# Mutating an antibody Fv against a streptococcal RelE/ParE toxin

The starting design was an antibody Fv whose loops lay across helices, strands and loops of a Streptococcus RelE/ParE family toxin, part of a type II toxin-antitoxin system. All structures and binding outcomes here were computed, not measured.

Target: MEKYRVIISPKLIEQIKSIRDYVANVKLSPETAERLVTAIFDEIESLELFPERGFDADEKIGVKIDKNGRSSRGIIIQNGKYIVIYTVNQEEHIVEVAFLFSSKTDYAKLFR

Starting design: VH: QITLKESGPTLVKPTQTLTLTCTFSGFSVDDADVAASWIRQPPGKALEWLASIQFDDEKDYNPSLKSRLTVTKDTSKNQVVLTMTNMDPVDTATYYCARLKNGKLDYWGQGTLVTVSS VL: DIQMTQSPSSLSTSVGDRVTITCRASQDIENLLAWYQQKPGKAPKLLIYDAKFLQSGVASRFSGSGSGTDFTFTISSLQPEDVATYFCQQNWDGLITFGQGTKLEIK

A model of the two together, with the target as the first chain:
């Protein structure tokens, strides 16, 4: 089973920080926010194995998401709560993870 | 060994509120990638999802039943509680709790039959 | 709300036969579909997740395929212990729905 190197974008890190801050300060507690962030990173890092399992995100959204024209894939994490969007470089064994959105929002409008 | 067990009344009168408790063993309802779900099945009929609650207290409800449902959790008792108001004979069903992990219901309780009648 | 339409509603066939059950989603759910087996008086048991992956401890005669809106569940060679009702389930957005079930019997 081949392992891929998972690279997380600065944009995705900003999105995770926003979730952490909301959970820590508005919804629950700093301890719960830390556990949530850890779980999100663990699920993203699981893409080191079988990254091709994700669905076609470009088709779902209706546009080419990656500015360099690469095919984008997606997975759903946290039991349907978030969508993670990434690209796979099979030749170099790299997964570039670009975005995390609430799966229940109209995130597609951000690319139109 | 992972087990789930439903408990609560087996007979409820119309208009009463049903309260069911699911007790978990072998894992914690506070595990960061875990949610608990409630599903019901009227005798001889299809499964109907009712509600889910995640470790971070995010909740999802079946839209057709949302006004009647409340799901909560008690981390110290490793339990999840479902409350359903204004029960009617059509709500007679076996009620299951199940673990939701990675988008799938991988462990189920044995279920409890709840009968709603005068 | 995503509806799951399952067919056939019942099926009777012989030991050793290939069994095919289909499930259609009312909208595109990509590969986020699971299949469950339920024997009389028992809770459902997860067999297939993400349309095609076998749950741990499930016999290799069970398989799944499909994506988008059309999904297929297959038993390659029916065994006596496979008598059950089979359900599909989607979880695209956290609002879970099930197919109405397929009752499988042996002639």
């Amino acid at each position: 089973m081949e392992k891929y190197r998972v690279i997380i974008s600065p944009k995705l890190i900003e999105q995770i920080k926003s979730i952490r801050d909301y959970v820590a300060n508005v919804k629950l507690s700093p301890e719960t926010a830390e556990r949530l962030v850890t779980a999100i990173f663990d699920e993203i890092e699981s893409l080191e194995l079988f990254p091709e399992r994700g669905f076609d995100a470009d088709e779902k959204i209706g546009v080419k998401i990656d500015k360099n024209g690469r095919s984008s894939r997606g997975i759903i994490i946290q039991n349907g709560k978030y969508i993670v969007i990434y690209t796979v470089n099979q030749e170099e064994h790299i997964v570039e993870v670009a975005f995390l959105f609430s799966s229940k929002t109209d995130y597609a409008k951000l690319f139109r | 060994q992972i087990t789930l067990k439903e408990s609560g009344p087996t007979l409820v009168k119309p208009t009463q509120t049903l309260t069911l408790t699911c007790t978990f063993s072998g894992f914690s309802v506070d595990d960061a990638d875990v949610a608990a779900s409630w599903i019901r099945q009227p005798p001889g009929k299809a499964l109907e999802w009712l509600a889910s609650i995640q470790f971070d207290d995010e909740k999802d409800y079946n839209p057709s039943l949302k006004s009647r449902l409340t799901v909560t959790k008690d981390t110290s008792k490793n339990q999840v509680v479902l409350t359903m108001t204004n029960m009617d004979p059509v709500d007679t069903a076996t009620y299951y709790c199940a673990r939701l992990k990675n988008g799938k219901l991988d462990y189920w309780g044995q279920g409890t039959l709840v009968t709603v009648s005068s | 709300d995503i509806q799951m339409t399952q067919s056939p509603s019942s099926l009777s066939t012989s030991v050793g036969d290939r069994v095919t059950i289909t499930c259609r989603a009312s909208q595109d759910i990509e590969n986020l579909l699971a299949w469950y087996q339920q024997k009389p008086g028992k809770a459902p048991k997860l067999l297939i997740y993400d349309a095609k992956f076998l749950q741990s401890g499930v016999a290799s005669r069970f398989s799944g395929s499909g994506s988008g809106t059309d999904f297929t569940f297959t038993i390659s060679s029916l065994q006596p212990e496979d008598v059950a009702t089979y359900f599909c389930q989607q979880n695209w957005d956290g609002l879970i729905t099930f197919g109405q079930g397929t009752k499988l019997e042996i002639k």

H: and L: mark heavy- and light-chain residues, numbered sequentially along each chain; target residues have no prefix.

The CDR-H3 backbone hydrogen-bonded to N79 in a target loop. Around it, salt bridges joined H:D30 to R35, H:D56 to K81, H:E58 to K27, H:D60 to K104 and L:D28 to K60. H:F55 rested against R35 and L36, and L:L32 against I76. Each variant was built on the template, meaning the best design so far, and its mutations were carried forward only where stated.

## 1. H:D56E and L:D28T

Together, H:D56E in CDR-H2 and L:D28T in CDR-L1 were predicted to destabilize the complex. The aspartates had paired with K81 and K60. Glutamate lengthens one acid and threonine removes the other, so either pairing may have suffered, but the variant could not be placed reliably.

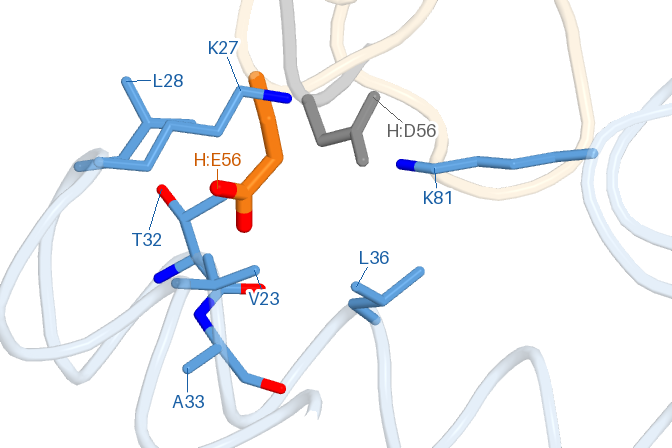
H:D56E overlaid on the template's pose near K27 and K81, with the old side chain gray, the new one orange and target residues blue. Dashes in these pictures mark polar contacts in a single prediction; only those that persist from model to model count as bonds in the text.

## 2. H:G103Y

H:G103Y in CDR-H3 left predicted stability about the same. Tyrosine kept glycine's backbone bond to N79, lay against I76, I77 and N79, and hydrogen-bonded to E43 and the backbone from I76 to Q78. The cost of accommodating a large ring may have offset these additions.

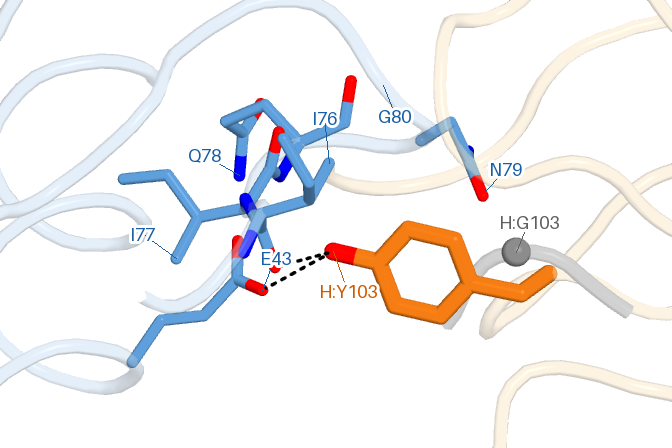
H:G103Y beside E43 and the stretch from I76 to G80.

## 3. H:A32D and H:L100K

Combining H:A32D in CDR-H1 with H:L100K in CDR-H3 was predicted to destabilize the complex. Alanine had grazed R35, A39 and Q78, while leucine had nestled against N79. The new pose was uncertain, but burying charge at either nonpolar site could be costly.

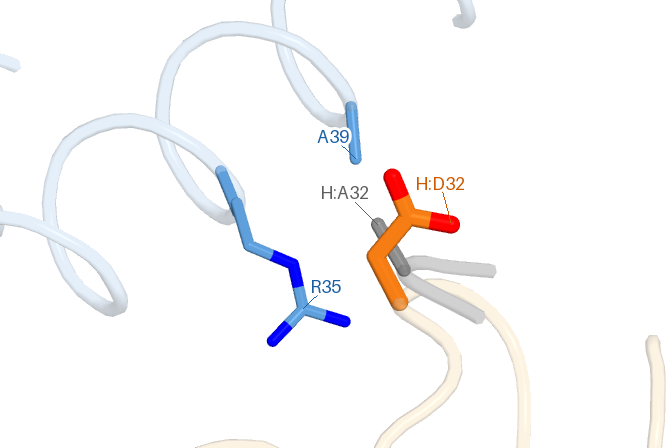
H:A32D near R35 and A39.

## 4. H:A32V and L:I29V

H:A32V with L:I29V was predicted to be neutral. The larger H:V32 reached A39 on the helix, and neighboring H:D33 gained a hydrogen bond to Q78, without evident benefit. Position L:29 in CDR-L1 made no consistent target contact before or after.

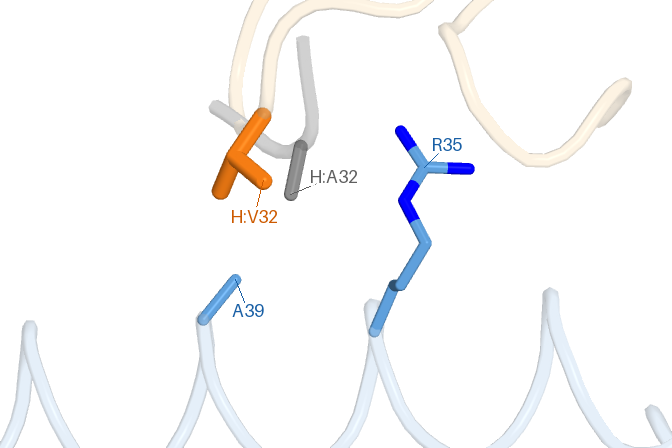
H:A32V near R35 and A39.

## 5. L:N31I and L:D93R

Predicted stability hardly moved with L:N31I in CDR-L1 and L:D93R in CDR-L3. Position L:31 stayed at the fringe, near R53. Arginine, unlike the loosely engaged aspartate, hydrogen-bonded to the S103 and T105 backbone. However, H:Q54 lost its bond to Q78 and L:W92 left K60, so gains and losses may have cancelled.

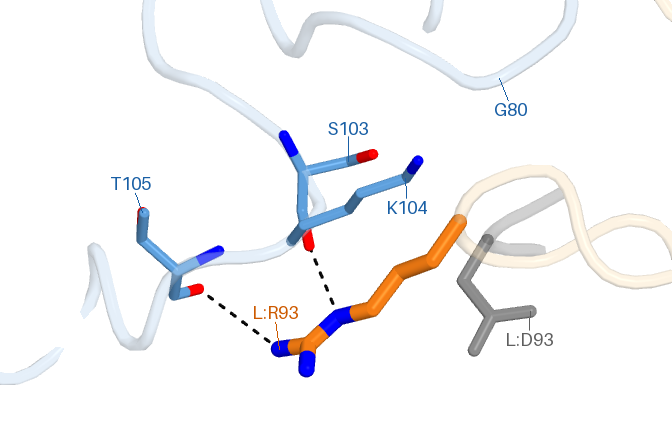
L:D93R with S103, K104 and T105.

## 6. L:L32F and L:D93G

L:L32F and L:D93G were predicted neither to stabilize nor to destabilize the complex. In CDR-L1, phenylalanine covered I76 as leucine had, suggesting that either hydrophobic shape suited this strand. Glycine, like aspartate, only brushed G80 and K104.

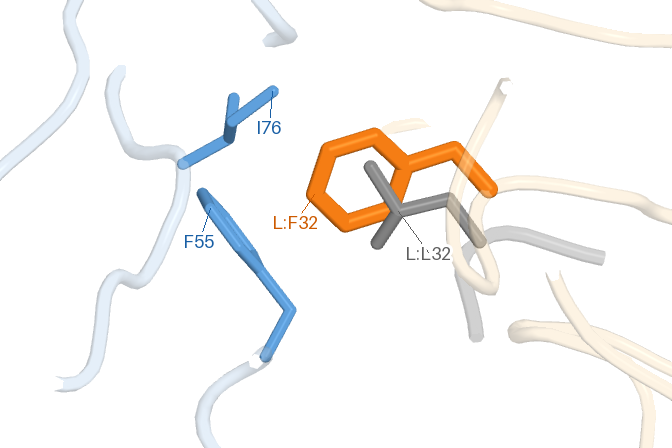
L:L32F beside the target's F55 and I76.

## 7. H:D33S and H:Q54K

The pair H:D33S in CDR-H1 and H:Q54K in CDR-H2 was predicted to destabilize the complex. The H:D33 backbone had bonded to N79, and H:Q54 to the Q78 backbone. A lysine near K81 might be repelled, though no dependable pose emerged to support this.

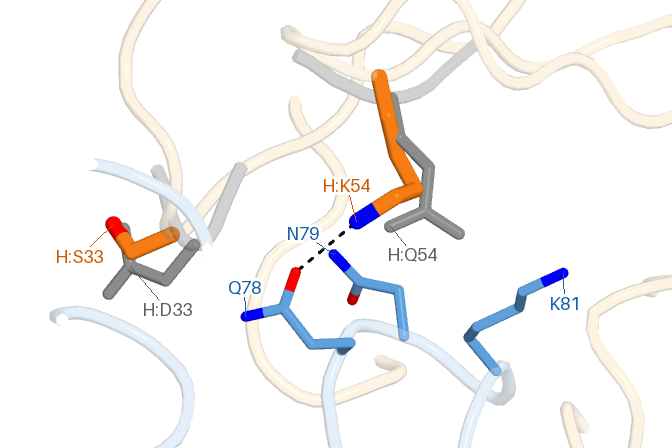
H:Q54K and H:D33S around Q78, N79 and K81.

## 8. H:D33N

On its own, H:D33N was predicted to stabilize the complex, and it entered the template. The residue exchanged a backbone bond to N79 for a hydrogen bond to Q78. Asparagine matches aspartate in size but is neutral and can donate hydrogen bonds, which probably suited a site near acidic E43.

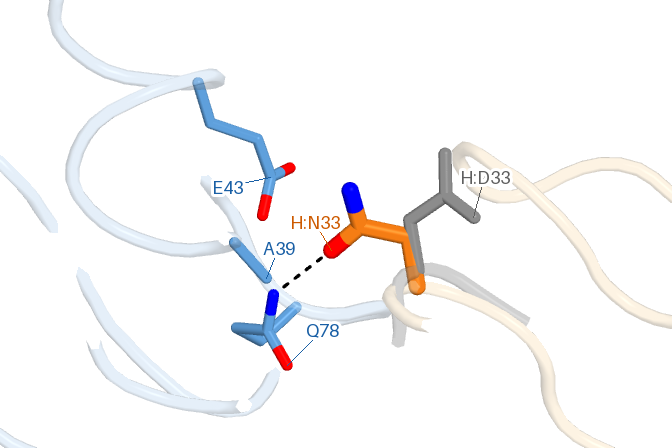
H:D33N among A39, E43 and Q78.

## 9. H:D30Y and H:D56I

H:D30Y in CDR-H1, together with H:D56I, was predicted to destabilize the complex severely. The aspartates had formed salt bridges with R35 and K81, which neither replacement can make. That loss is a plausible cause, although the variant's placement was unresolved.

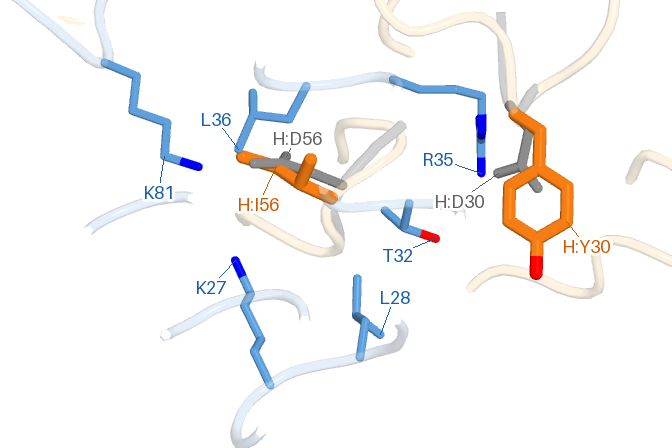
H:D56I and H:D30Y overlaid on the template's pose near K27, R35 and K81.

## 10. H:G103N and L:D93G

H:G103N with L:D93G was predicted to stabilize the complex greatly, and both joined the template. Asparagine retained the backbone bond to N79 and added hydrogen bonds to the I76 and G80 backbone. L:G93 now bonded backbone to backbone with G80, while K81 switched partners from H:D56 to H:D60. The same glycine had made no such bond in variant 6, so its value may depend on its neighbors.

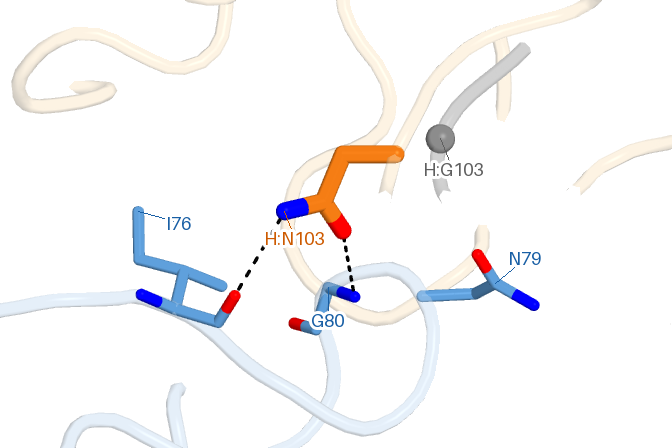
H:G103N with I76, N79 and G80.

## 11. H:L100V and L:G93D

A large destabilization was predicted for H:L100V with the reversion L:G93D. Valine still touched N79 but lacked leucine's backbone bond to it, and aspartate gave up the bond to G80. H:N33 also lost its bond to Q78. The hold on this target loop apparently loosened, through either mutation or both.

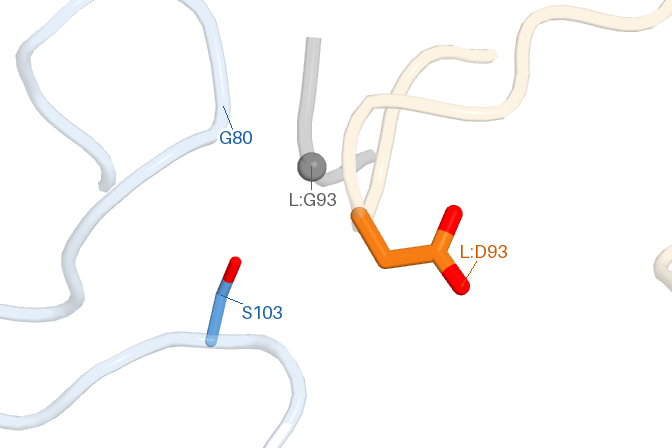
L:G93D near G80 and S103.

## 12. H:N33M and L:G93Q

H:N33M plus L:G93Q was predicted to destabilize the complex. Methionine stayed against E43 but lost asparagine's contact with A39 and its bond to Q78. Glutamine preserved the G80 backbone bond and reached S103, which hints, without proving it, that methionine was the costlier change.

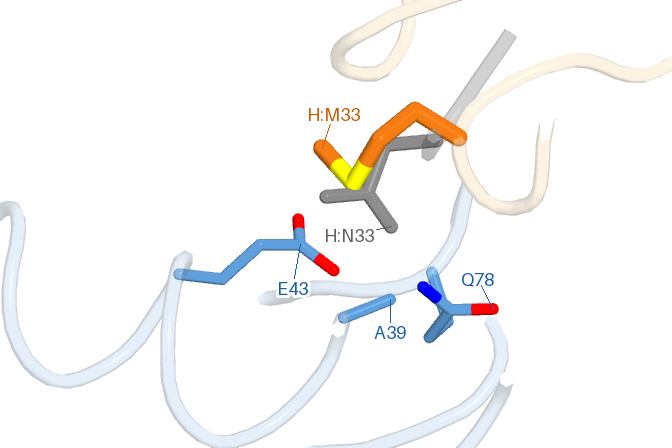
H:N33M among A39, E43 and Q78.

## 13. H:N33I and L:N91S

Pairing H:N33I with L:N91S in CDR-L3 was predicted to destabilize the complex strongly. Isoleucine held on to A39 but not E43 or Q78, while position L:91 remained only loosely in touch with N79 and G80. As with methionine, the missing amide at H:33 was a likely contributor.

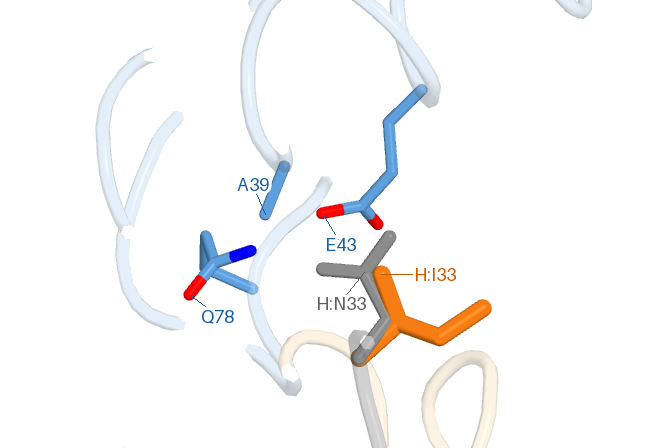
H:N33I among A39, E43 and Q78.

## 14. H:F55P and L:E30L

H:F55P in CDR-H2 and L:E30L in CDR-L1 were predicted to destabilize the complex sharply. Proline removed the aromatic ring that had covered R35 and A39, and H:N33 and H:L100 lost their hydrogen bonds to the target loop. Leucine kept glutamate's packing with the target's F55, K60 and I76, but not its salt bridge to K60 or bond to Y107. Proline may have unsettled the heavy-chain face, though its effect was not isolated.

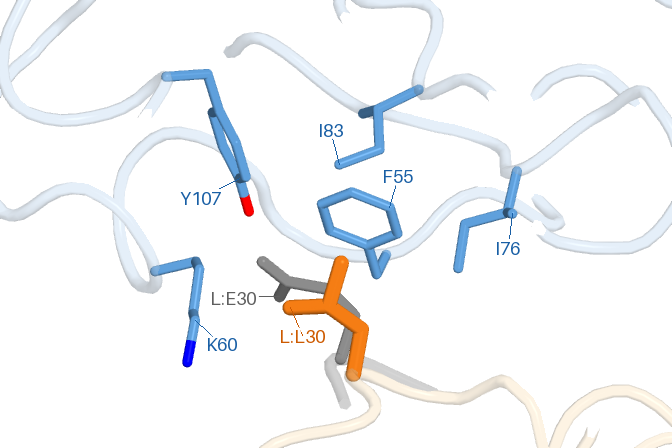
L:E30L with the target's F55, K60, I76 and Y107.

## 15. H:D56F and L:N31H

The prediction for H:D56F with L:N31H was a much less stable complex. Position H:56 shifted its contact from T32 to L36, and H:F55 lost A39, perhaps through crowding by the new ring. Histidine only skimmed the target's F55, where asparagine had sat closely.

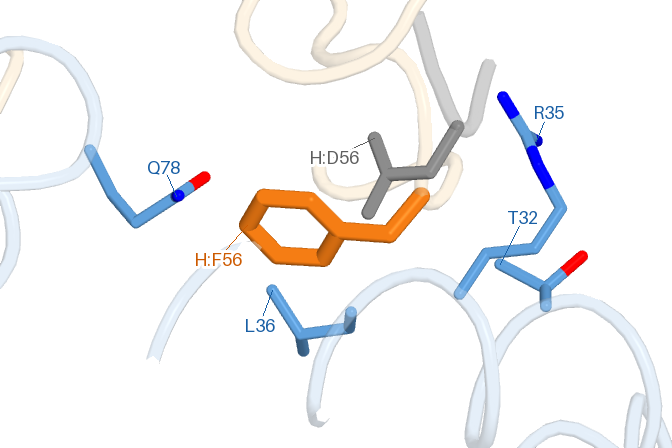
H:D56F near T32, R35 and L36.

## 16. H:D56E

H:D56E alone left predicted stability essentially unchanged. Glutamate leaned on T32 just as aspartate had. This casts suspicion on L:D28T in variant 1, although H:D56 had different partners in that template.

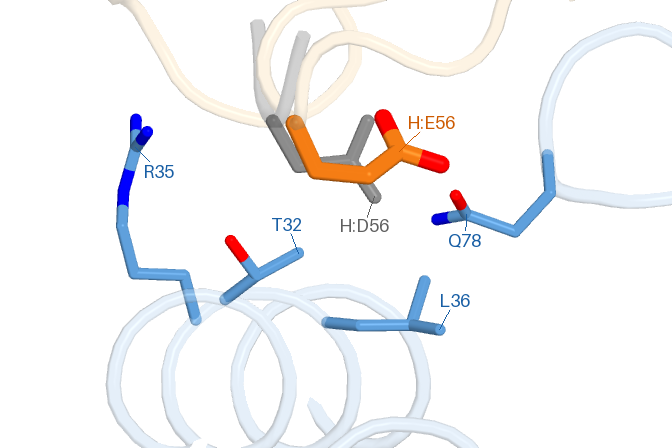
H:D56E near T32, R35 and L36.

## 17. H:N103T

The single mutation H:N103T was predicted to destabilize the complex greatly. Threonine kept the backbone bond to N79 but lost the bonds to I76 and G80. Its short, branched side chain probably could not span them. Since tyrosine had not improved on glycine either, the site seemed to reward asparagine's particular geometry.

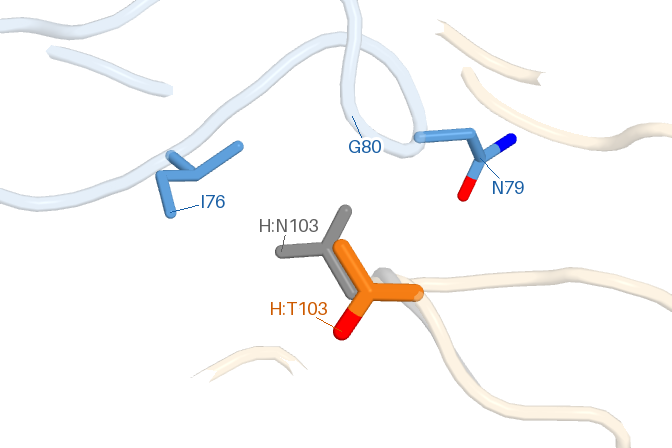
H:N103T with I76, N79 and G80.

## 18. L:E30I and L:W92L

L:E30I with L:W92L in CDR-L3 was predicted to stabilize the complex, and both were kept. Isoleucine stayed against the target's F55, K60 and I76 while giving up glutamate's polar bonds. Leucine made only glancing contacts where tryptophan had pressed against I76, I83 and S103, and H:E58 gained a salt bridge to K81. A nonpolar residue may suit the patch around L:30, but leucine there had not rescued variant 14, and the contacts do not fully explain the gain.

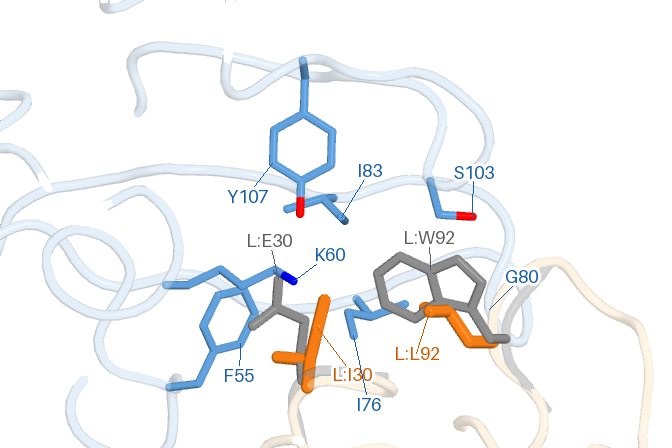
L:E30I and L:W92L with the target's F55, K60, I76, I83 and S103.

## The resulting design

Variant 18 was the best overall, predicted to form a far more stable complex than the starting design. It carried H:D33N, H:G103N, L:E30I, L:W92L and L:D93G.

Final design: VH: QITLKESGPTLVKPTQTLTLTCTFSGFSVDDANVAASWIRQPPGKALEWLASIQFDDEKDYNPSLKSRLTVTKDTSKNQVVLTMTNMDPVDTATYYCARLKNNKLDYWGQGTLVTVSS VL: DIQMTQSPSSLSTSVGDRVTITCRASQDIINLLAWYQQKPGKAPKLLIYDAKFLQSGVASRFSGSGSGTDFTFTISSLQPEDVATYFCQQNLGGLITFGQGTKLEIK

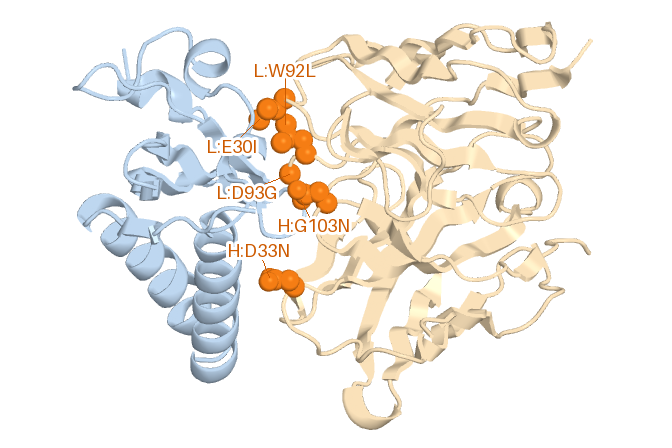
The whole final complex, with the target pale blue, the binder pale orange and side chains that differ from the start as orange spheres.

## What this target wants from a binder

The predictions favored close hydrogen bonding to the target from I76 to G80. Asparagine at H:33 and H:103 had the clearest support, from single mutations. The backbones of H:L100, H:N102 and L:G93 completed this network.

Around it, the favored design placed aromatic H:F55 on the helix bearing R35, L36 and A39, and aliphatic L:I30 and L:L32 against I76. Acids met the basic residues: H:D30 at R35, H:E58 and H:D60 at K81, and L:D28 at K60.

The predictions disfavored threonine at H:103. On the weaker evidence of paired mutations, they also argued against hydrophobic residues at H:33 or H:56, proline at H:55, new charges at H:32, H:54 or H:100, and removing the acids at H:30 or L:28. Extra contacts from larger side chains did not by themselves improve predicted binding.